Tuning a nanobody against a bacterial transglycosylase SLT domain protein

The target, from a bacterial transglycosylase SLT domain-containing protein: MSGSVKYLHFLHHRYFRDPETDELNRWLVTFAACNAGPAKVTRLRTEAGSMGFDPNTWFRNVELVAAKRIGRETVQYVSNIYKRQRRPCNSGGATC

The starting binder, a 124-residue nanobody: QVQLQESGGGLVQAGGSLRLSCATSTHTDGSLGTAWFRQAPGKEREFVAVLFSPGGNTDYANSVKNRFTISRDNAKNTVYLQMNSLKPEDTAVYYCAALSFSGGPSYDFFYDNWGQGTQVTVSS

Predicted starting complex, target first:
Amino acid sequence: MSGSVKYLHFLHHRYFRDPETDELNRWLVTFAACNAGPAKVTRLRTEAGSMGFDPNTWFRNVELVAAKRIGRETVQYVSNIYKRQRRPCNSGGATC
Amino acid sequence: QVQLQESGGGLVQAGGSLRLSCATSTHTDGSLGTAWFRQAPGKEREFVAVLFSPGGNTDYANSVKNRFTISRDNAKNTVYLQMNSLKPEDTAVYYCAALSFSGGPSYDFFYDNWGQGTQVTVSS
Repeated sequence: MSGSVKYLHFLHHRYFRDPETDELNRWLVTFAACNAGPAKVTRLRTEAGSMGFDPNTWFRNVELVAAKRIGRETVQYVSNIYKRQRRPCNSGGATC
Repeated sequence: QVQLQESGGGLVQAGGSLRLSCATSTHTDGSLGTAWFRQAPGKEREFVAVLFSPGGNTDYANSVKNRFTISRDNAKNTVYLQMNSLKPEDTAVYYCAALSFSGGPSYDFFYDNWGQGTQVTVSS
């Protein structure tokens, strides 16, 4: 993995590897952890489970607990990343 | 289309300092961070530093650790690269770029919104 994104991959592999979490949601909780810290996100997921939400799904599940416990900043950060997502400009092999 | 804008380059003697600026804007909302890269003549563009937003975590290329510092002034929507103890091998065009998430099916990252660059020349 390129050195410029090692931190993202560290969080993704170290904290969010549950087999029941699909790859999109593992990245979404990873982005939440970039904003709020991995310990805090882990606690939010545990609380979500205890409240009857799915700890393996960010949108409309862990997100709701995050909004309640730590406010809108983390929720907005993850939402903005998701809305902005796009493919690299050289998906055919040409440079960008 | 929309690019980041670098400034602050110039000529400086070895051992000196410069601060580069990268103007960020609403077109970088939803990026995972802002990074600096550099390209010396005849070489490939190389990573220098990244500041992940908004948590403030950073990473640096080994060649610049403890000499360069990346930071952000949220009030000015500007990311800075403070370059201290400059060496002739730091001579390059410096670019800033936004770190972006690629959605499925590959789920990867790439840099976009590259600026036109600012020249840094370090004389011995």

The site is mostly helical. The target presents a hydrophobic surface made of V5, Y7, L8, L24, W27, F31, Y77 and I81, with S4 at one edge and a basic loop carrying R84, R86 and R87 at another. The binder uses all three CDRs, with CDR3 supplying several aromatic rings. Numbering runs sequentially along each chain, without an antibody scheme. All structures and binding outcomes here are predicted, and none is measured. Each mutant is built on the reference, the best design so far.

We begin with N57->T in CDR2, where the asparagine packs against the target's Y7 and hydrogen-bonds to it. The edit is likely beneficial for binding, and this mutant becomes the reference. Threonine keeps both interactions and adds two hydrogen bonds to the backbone of target C34. The binder's L32 and F52 also gain contacts, while its L99, S100 and Y111 lose some. A short, branched side chain may help seat CDR2 closer to the target.

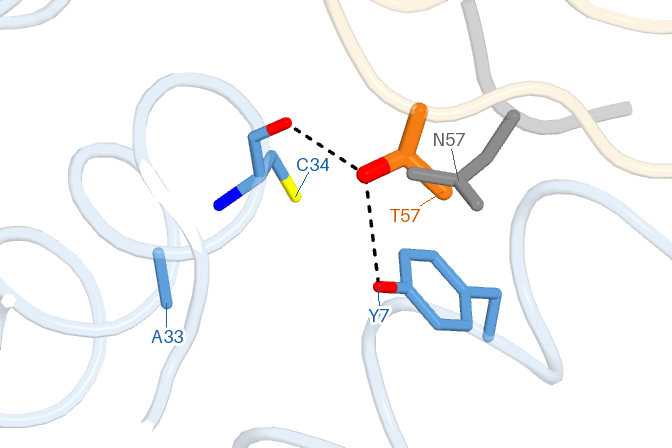
N57->T beside target Y7, A33 and C34, with the old side chain gray, the new one orange and target residues blue. Only one of the repeated predictions is pictured each time, with dashes for its possible hydrogen bonds; the discussion ignores those that don't recur across predictions.

Y111->G removes a CDR3 tyrosine that hydrogen-bonds to the target's S4. This form is predicted to grip far less tightly, and no reliable binding arrangement emerges. One hydrogen bond seems too little to explain that, so I suspect the ring also supports CDR3, which glycine would leave more flexible.

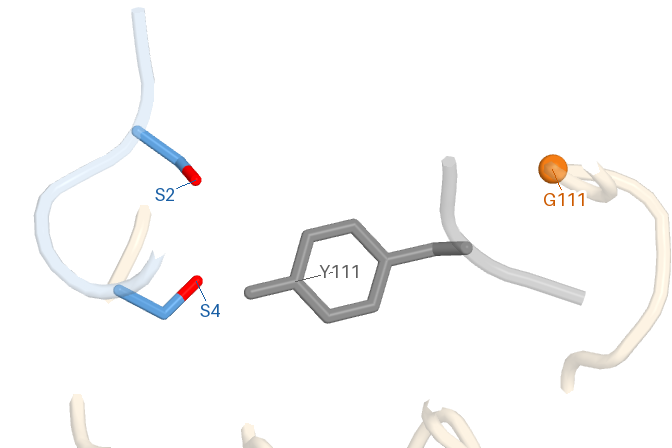
Y111->G overlaid on the reference pose, with target S2 and S4.

F52->L changes a CDR2 ring that lies against the target's S4, Y7, L8 and C34. The short version: likely worse binding. Leucine still reaches S4 and C34 but loses Y7 and L8. It is hydrophobic enough, but apparently lacks the breadth to span this patch.

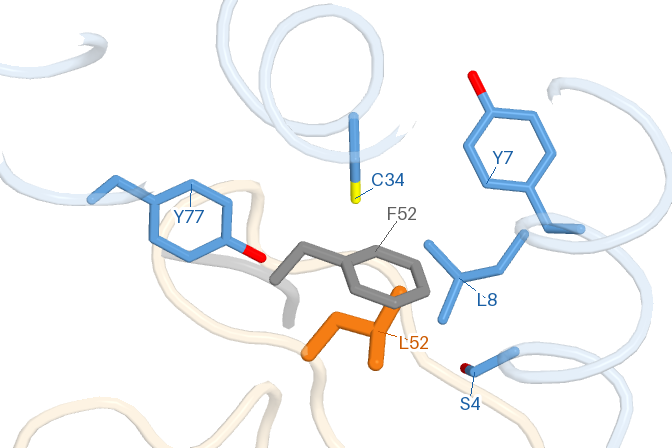
F52->L among target S4, Y7, L8, C34 and Y77.

The next mutant pairs D59->L with F101->Y. In CDR2, D59 only grazes the target's G3 and Y7. In CDR3, F101 packs on target W27, F31 and I81 and makes a backbone hydrogen bond with R86. Together the edits are likely very detrimental. L59 now rests on Y7, while Y101 keeps F31 and I81 and picks up Q85 but loses W27 and the backbone bond. A hydroxyl may sit poorly on this greasy surface, though either edit could be responsible.

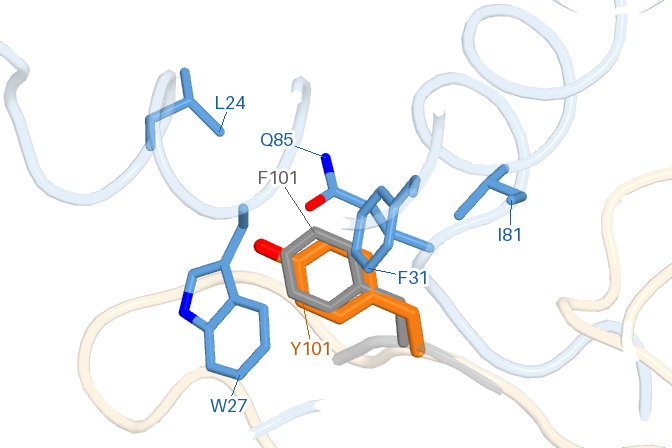
F101->Y with target L24, W27, F31, I81 and Q85.

D29->S comes with F101->L, changing a CDR1 aspartate that brushes the target's N80 and the same ring over W27, F31 and I81. This form is expected to hold the target much less tightly. The binder shifts, S29 finds no lasting partner, and L101 retains only W27. The binder's T57 stops packing on target Y7, and its D112 loses a salt bridge to R86. Losing the ring is a plausible cause, but it is not isolated.

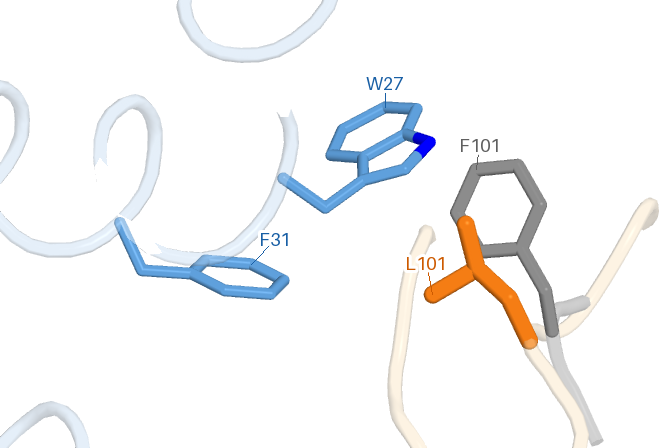
F101->L near target W27 and F31, with the reference binder overlaid on the mutant's pose.

G30->R and T57->N put a long cation where a CDR1 glycine skims the target's N80, I81 and R84, and remove the threonine that engages Y7 and C34. In short, binding is likely far worse, with no well-defined complex. The starting binder docks with N57, so the reversion alone seems insufficient. Arginine may be crowded here or repelled by R84.

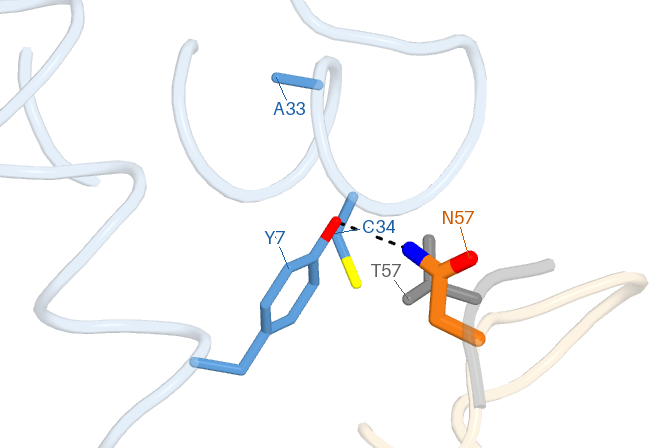
T57->N beside target Y7, A33 and C34.

D59->T, on its own, changes the aspartate at the fringe of target G3 and Y7. It is likely to be strongly detrimental, and the prediction settles on no clear pose. Such light contacts do not explain the result. It does mean that the earlier D59->L could have contributed to that mutant's loss.

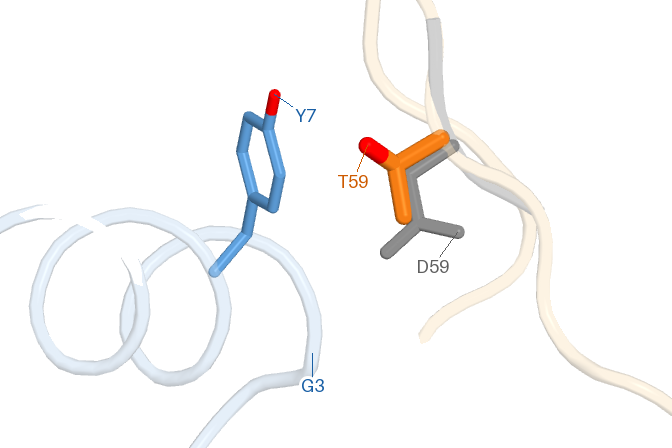
D59->T near target G3 and Y7.

D29->S now accompanies L32->H, both in CDR1. D29 is peripheral, near the target's N80, whereas L32 packs on L8, F31 and I81 and bonds through its backbone to Y77. The predicted grip is much weaker, with no dependable docking. A polar imidazole among three hydrophobic side chains is the likelier problem, although the two edits are not separated.

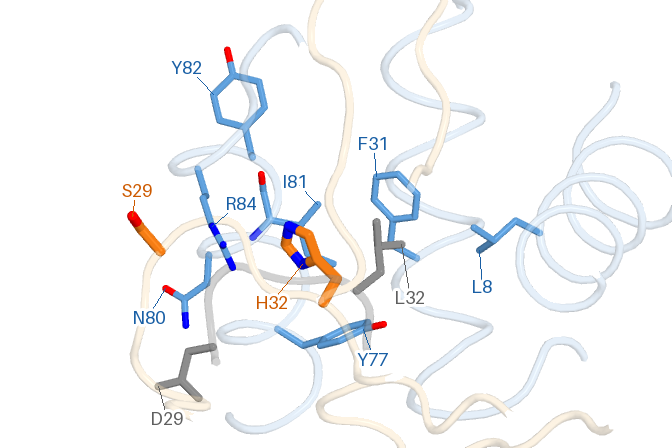
L32->H and D29->S overlaid on the reference pose, with target L8, F31, Y77, N80, I81, Y82 and R84.

D29->N and F52->V neutralize the aspartate beside target N80 and shrink the ring covering S4, Y7, L8 and C34. The short version: likely much worse binding, and the binder has no convincing placement. Valine is smaller still than leucine, so this fits a need for bulk at 52, though N29 may contribute.

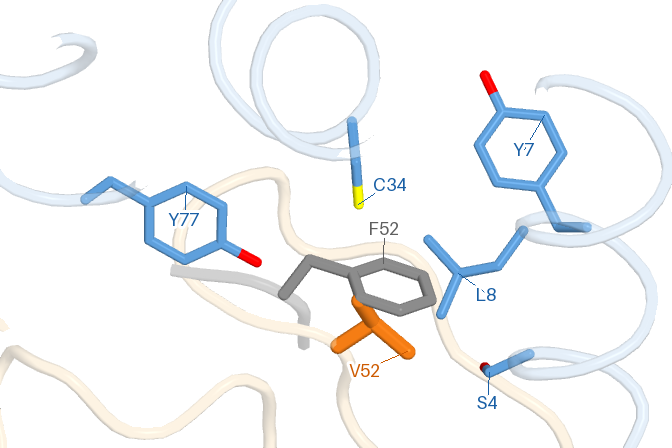
F52->V among target S4, Y7, L8, C34 and Y77.

L32->Y with T57->N replaces the leucine nestled against target L8, F31 and I81, along with the threonine at Y7 and C34. Relative to the reference, the pair is likely very harmful, and again no trustworthy complex forms. Like histidine, tyrosine brings a rigid ring and a polar group to a spot that seems to suit leucine. The reversion at 57 probably adds to the cost.

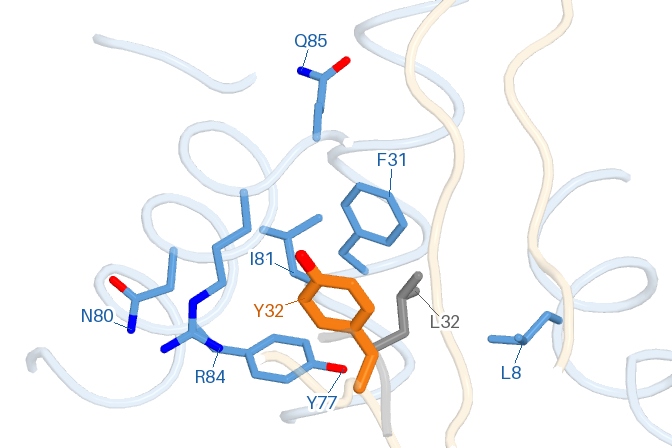
L32->Y with target L8, F31, Y77, N80, I81, R84 and Q85.

S102->Q and G103->F enlarge two neighbors in CDR3. The serine lightly contacts the target's loop from Q85 to P88, and the glycine only just reaches Q85. This form is predicted to grip more tightly, and it becomes the reference. Q102 hydrogen-bonds to Q85 and to the backbone of R86. F103 packs against L24, W27, L28, F31, I81, Y82 and Q85, and its backbone bonds to Q85. The binder's L32 and F52 give up some contacts, while its L99 and S100 regain theirs. The ring appears to fill a hydrophobic hollow that glycine left empty, though the glutamine may share the credit.

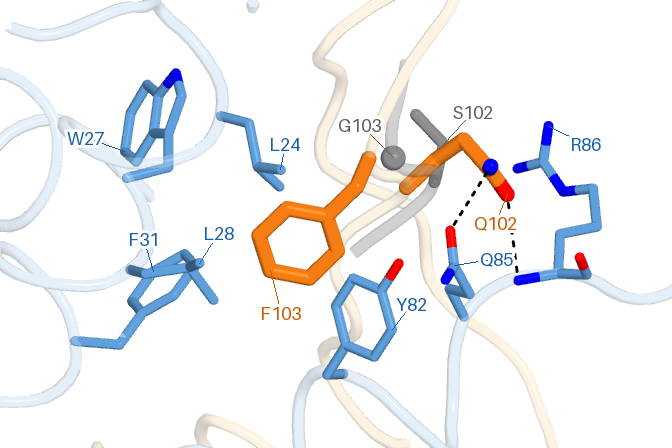
G103->F and S102->Q with target L24, W27, L28, F31, Y82, Q85 and R86.

D29->S returns with S100->F. D29 lies loosely by the target's N80 and R84, and S100, in CDR3, packs on R84 and hydrogen-bonds to it. In brief, binding is likely better, and both edits enter the reference. S29 stays marginal, while F100 gives up the hydrogen bond and packs on R84. The binder's D112 gains a salt bridge to target R87, and its F103 lets go of W27 and Q85. An aromatic face against arginine is a reasonable explanation, but neither edit is tested alone. Serine at 29 is evidently tolerable here, which points toward its partners in the earlier mutants.

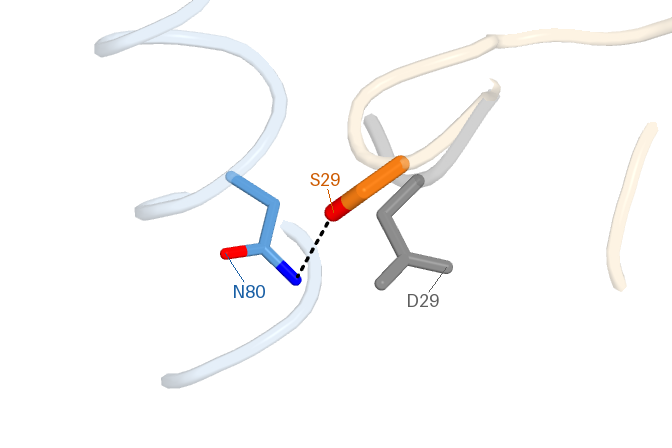
D29->S near target N80.

F100->V and Y107->S remove two CDR3 rings, one against the target's R84 and the other across E23, L24 and W27. The pair is likely to be severely detrimental. V100 still packs on R84, but S107 makes no persistent contact, and the binder's D108 loses its salt bridge to R86. New contacts from binder S29, Q102 and N113 to the basic loop do not compensate. Uncovering L24 and W27 may be the main cost.

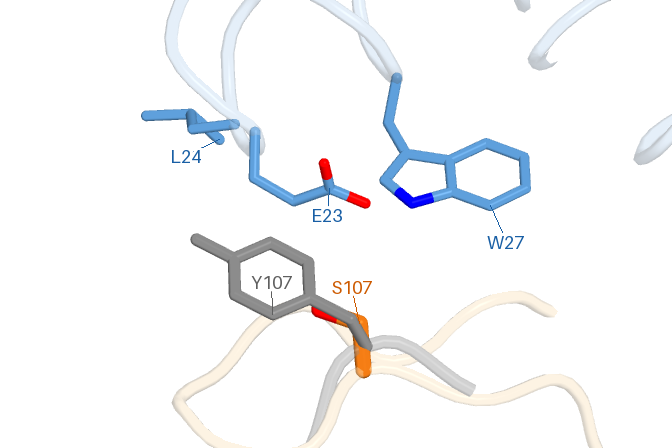
Y107->S beside target E23, L24 and W27.

T57->Y and F110->A alter the threonine, which now simply packs on target Y7, and a CDR3 ring resting on R86. The modelled grip is far weaker. Both new residues still touch the same partners, but two salt bridges disappear, from binder D108 to target R86 and from binder D112 to target R87. F110 may help organize this charged edge, or tyrosine may be too bulky at 57.

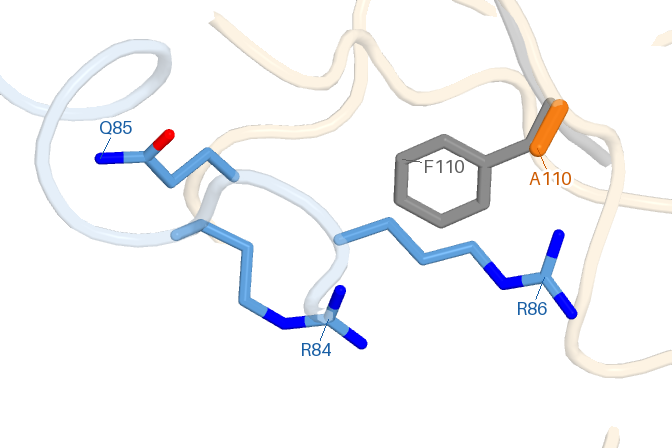
F110->A with target R84, Q85 and R86.

P54->R and Y107->E put charges in place of a CDR2 proline packed on the target's N35 and Y77 and the tyrosine over E23, L24 and W27. The upshot is likely much worse binding. R54 merely brushes target E73, and the binder loses the S53 backbone bond to Y77 and the D112 bridge to R87. E107 hydrogen-bonds to W27 but sits close to the equally negative E23. Lost packing at both positions and charge repulsion probably add up.

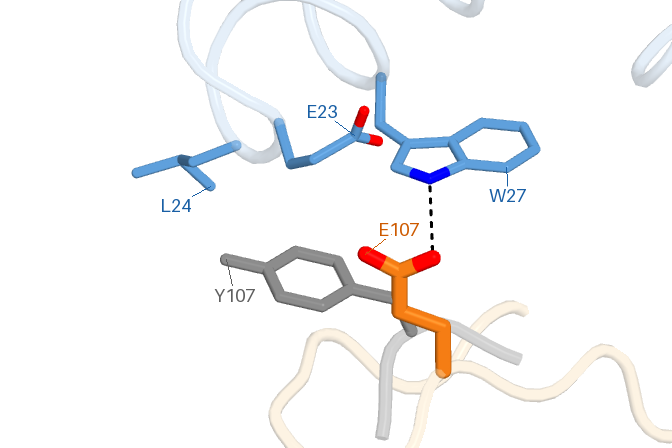
Y107->E beside target E23, L24 and W27.

N113->H changes a CDR3 asparagine at the margin of the target's R84 and R87. It is likely neutral for binding, so the reference stays. Histidine makes a hydrogen bond to R84, but at an exposed edge such a bond may do little more than replace one to water.

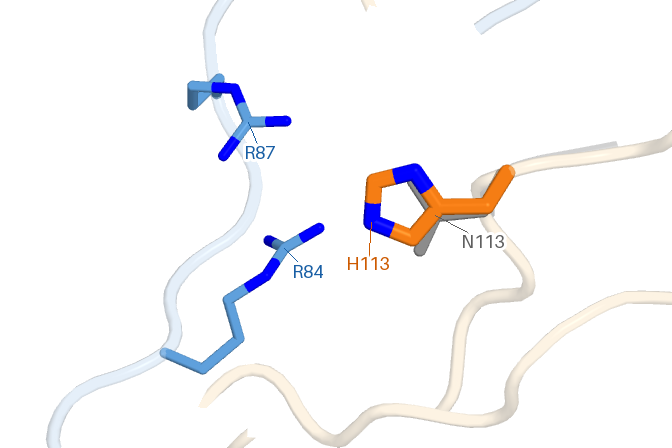
N113->H near target R84 and R87.

The best design carries D29->S, N57->T, S100->F, S102->Q and G103->F. It has a confidently modelled interface and is predicted to bind far better than the starting nanobody.

Its sequence: QVQLQESGGGLVQAGGSLRLSCATSTHTSGSLGTAWFRQAPGKEREFVAVLFSPGGTTDYANSVKNRFTISRDNAKNTVYLQMNSLKPEDTAVYYCAALFFQFGPSYDFFYDNWGQGTQVTVSS

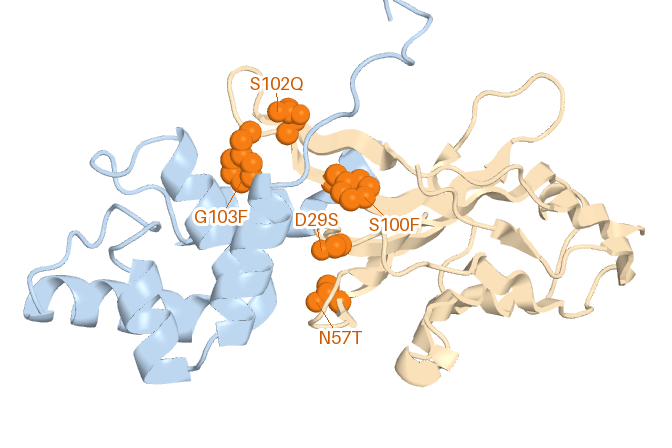
The final complex, with the target pale blue, the binder pale orange and the side chains that differ from the start as orange spheres.

The predictions favor a binder that covers this target's hydrophobic surface thoroughly. Binder F101, F103, Y107 and F109 supply rings for the patch around target L24, W27 and F31, with L32 fitting against L8, F31 and I81. Toward the target's N-terminal helix, the preference is for a broad aromatic at binder position 52, a small threonine at 57 and tyrosine at 111, while P54 covers target N35 and Y77. The basic loop appears to suit a mixture: binder F100 and F110 against the arginines, D108 and D112 for salt bridges, and Q102 reaching the backbone.

The predictions argue against shrinking F52, stripping Y111 or replacing D59, despite its sparse contacts. Less certainly, since these edits come in pairs, they also disfavor polar rings at binder position 32, changes to F101, Y107 or F110, arginine at 30 or 54, and an acid facing target E23. An extra hydrogen bond at the rim is not, by itself, predicted to buy much.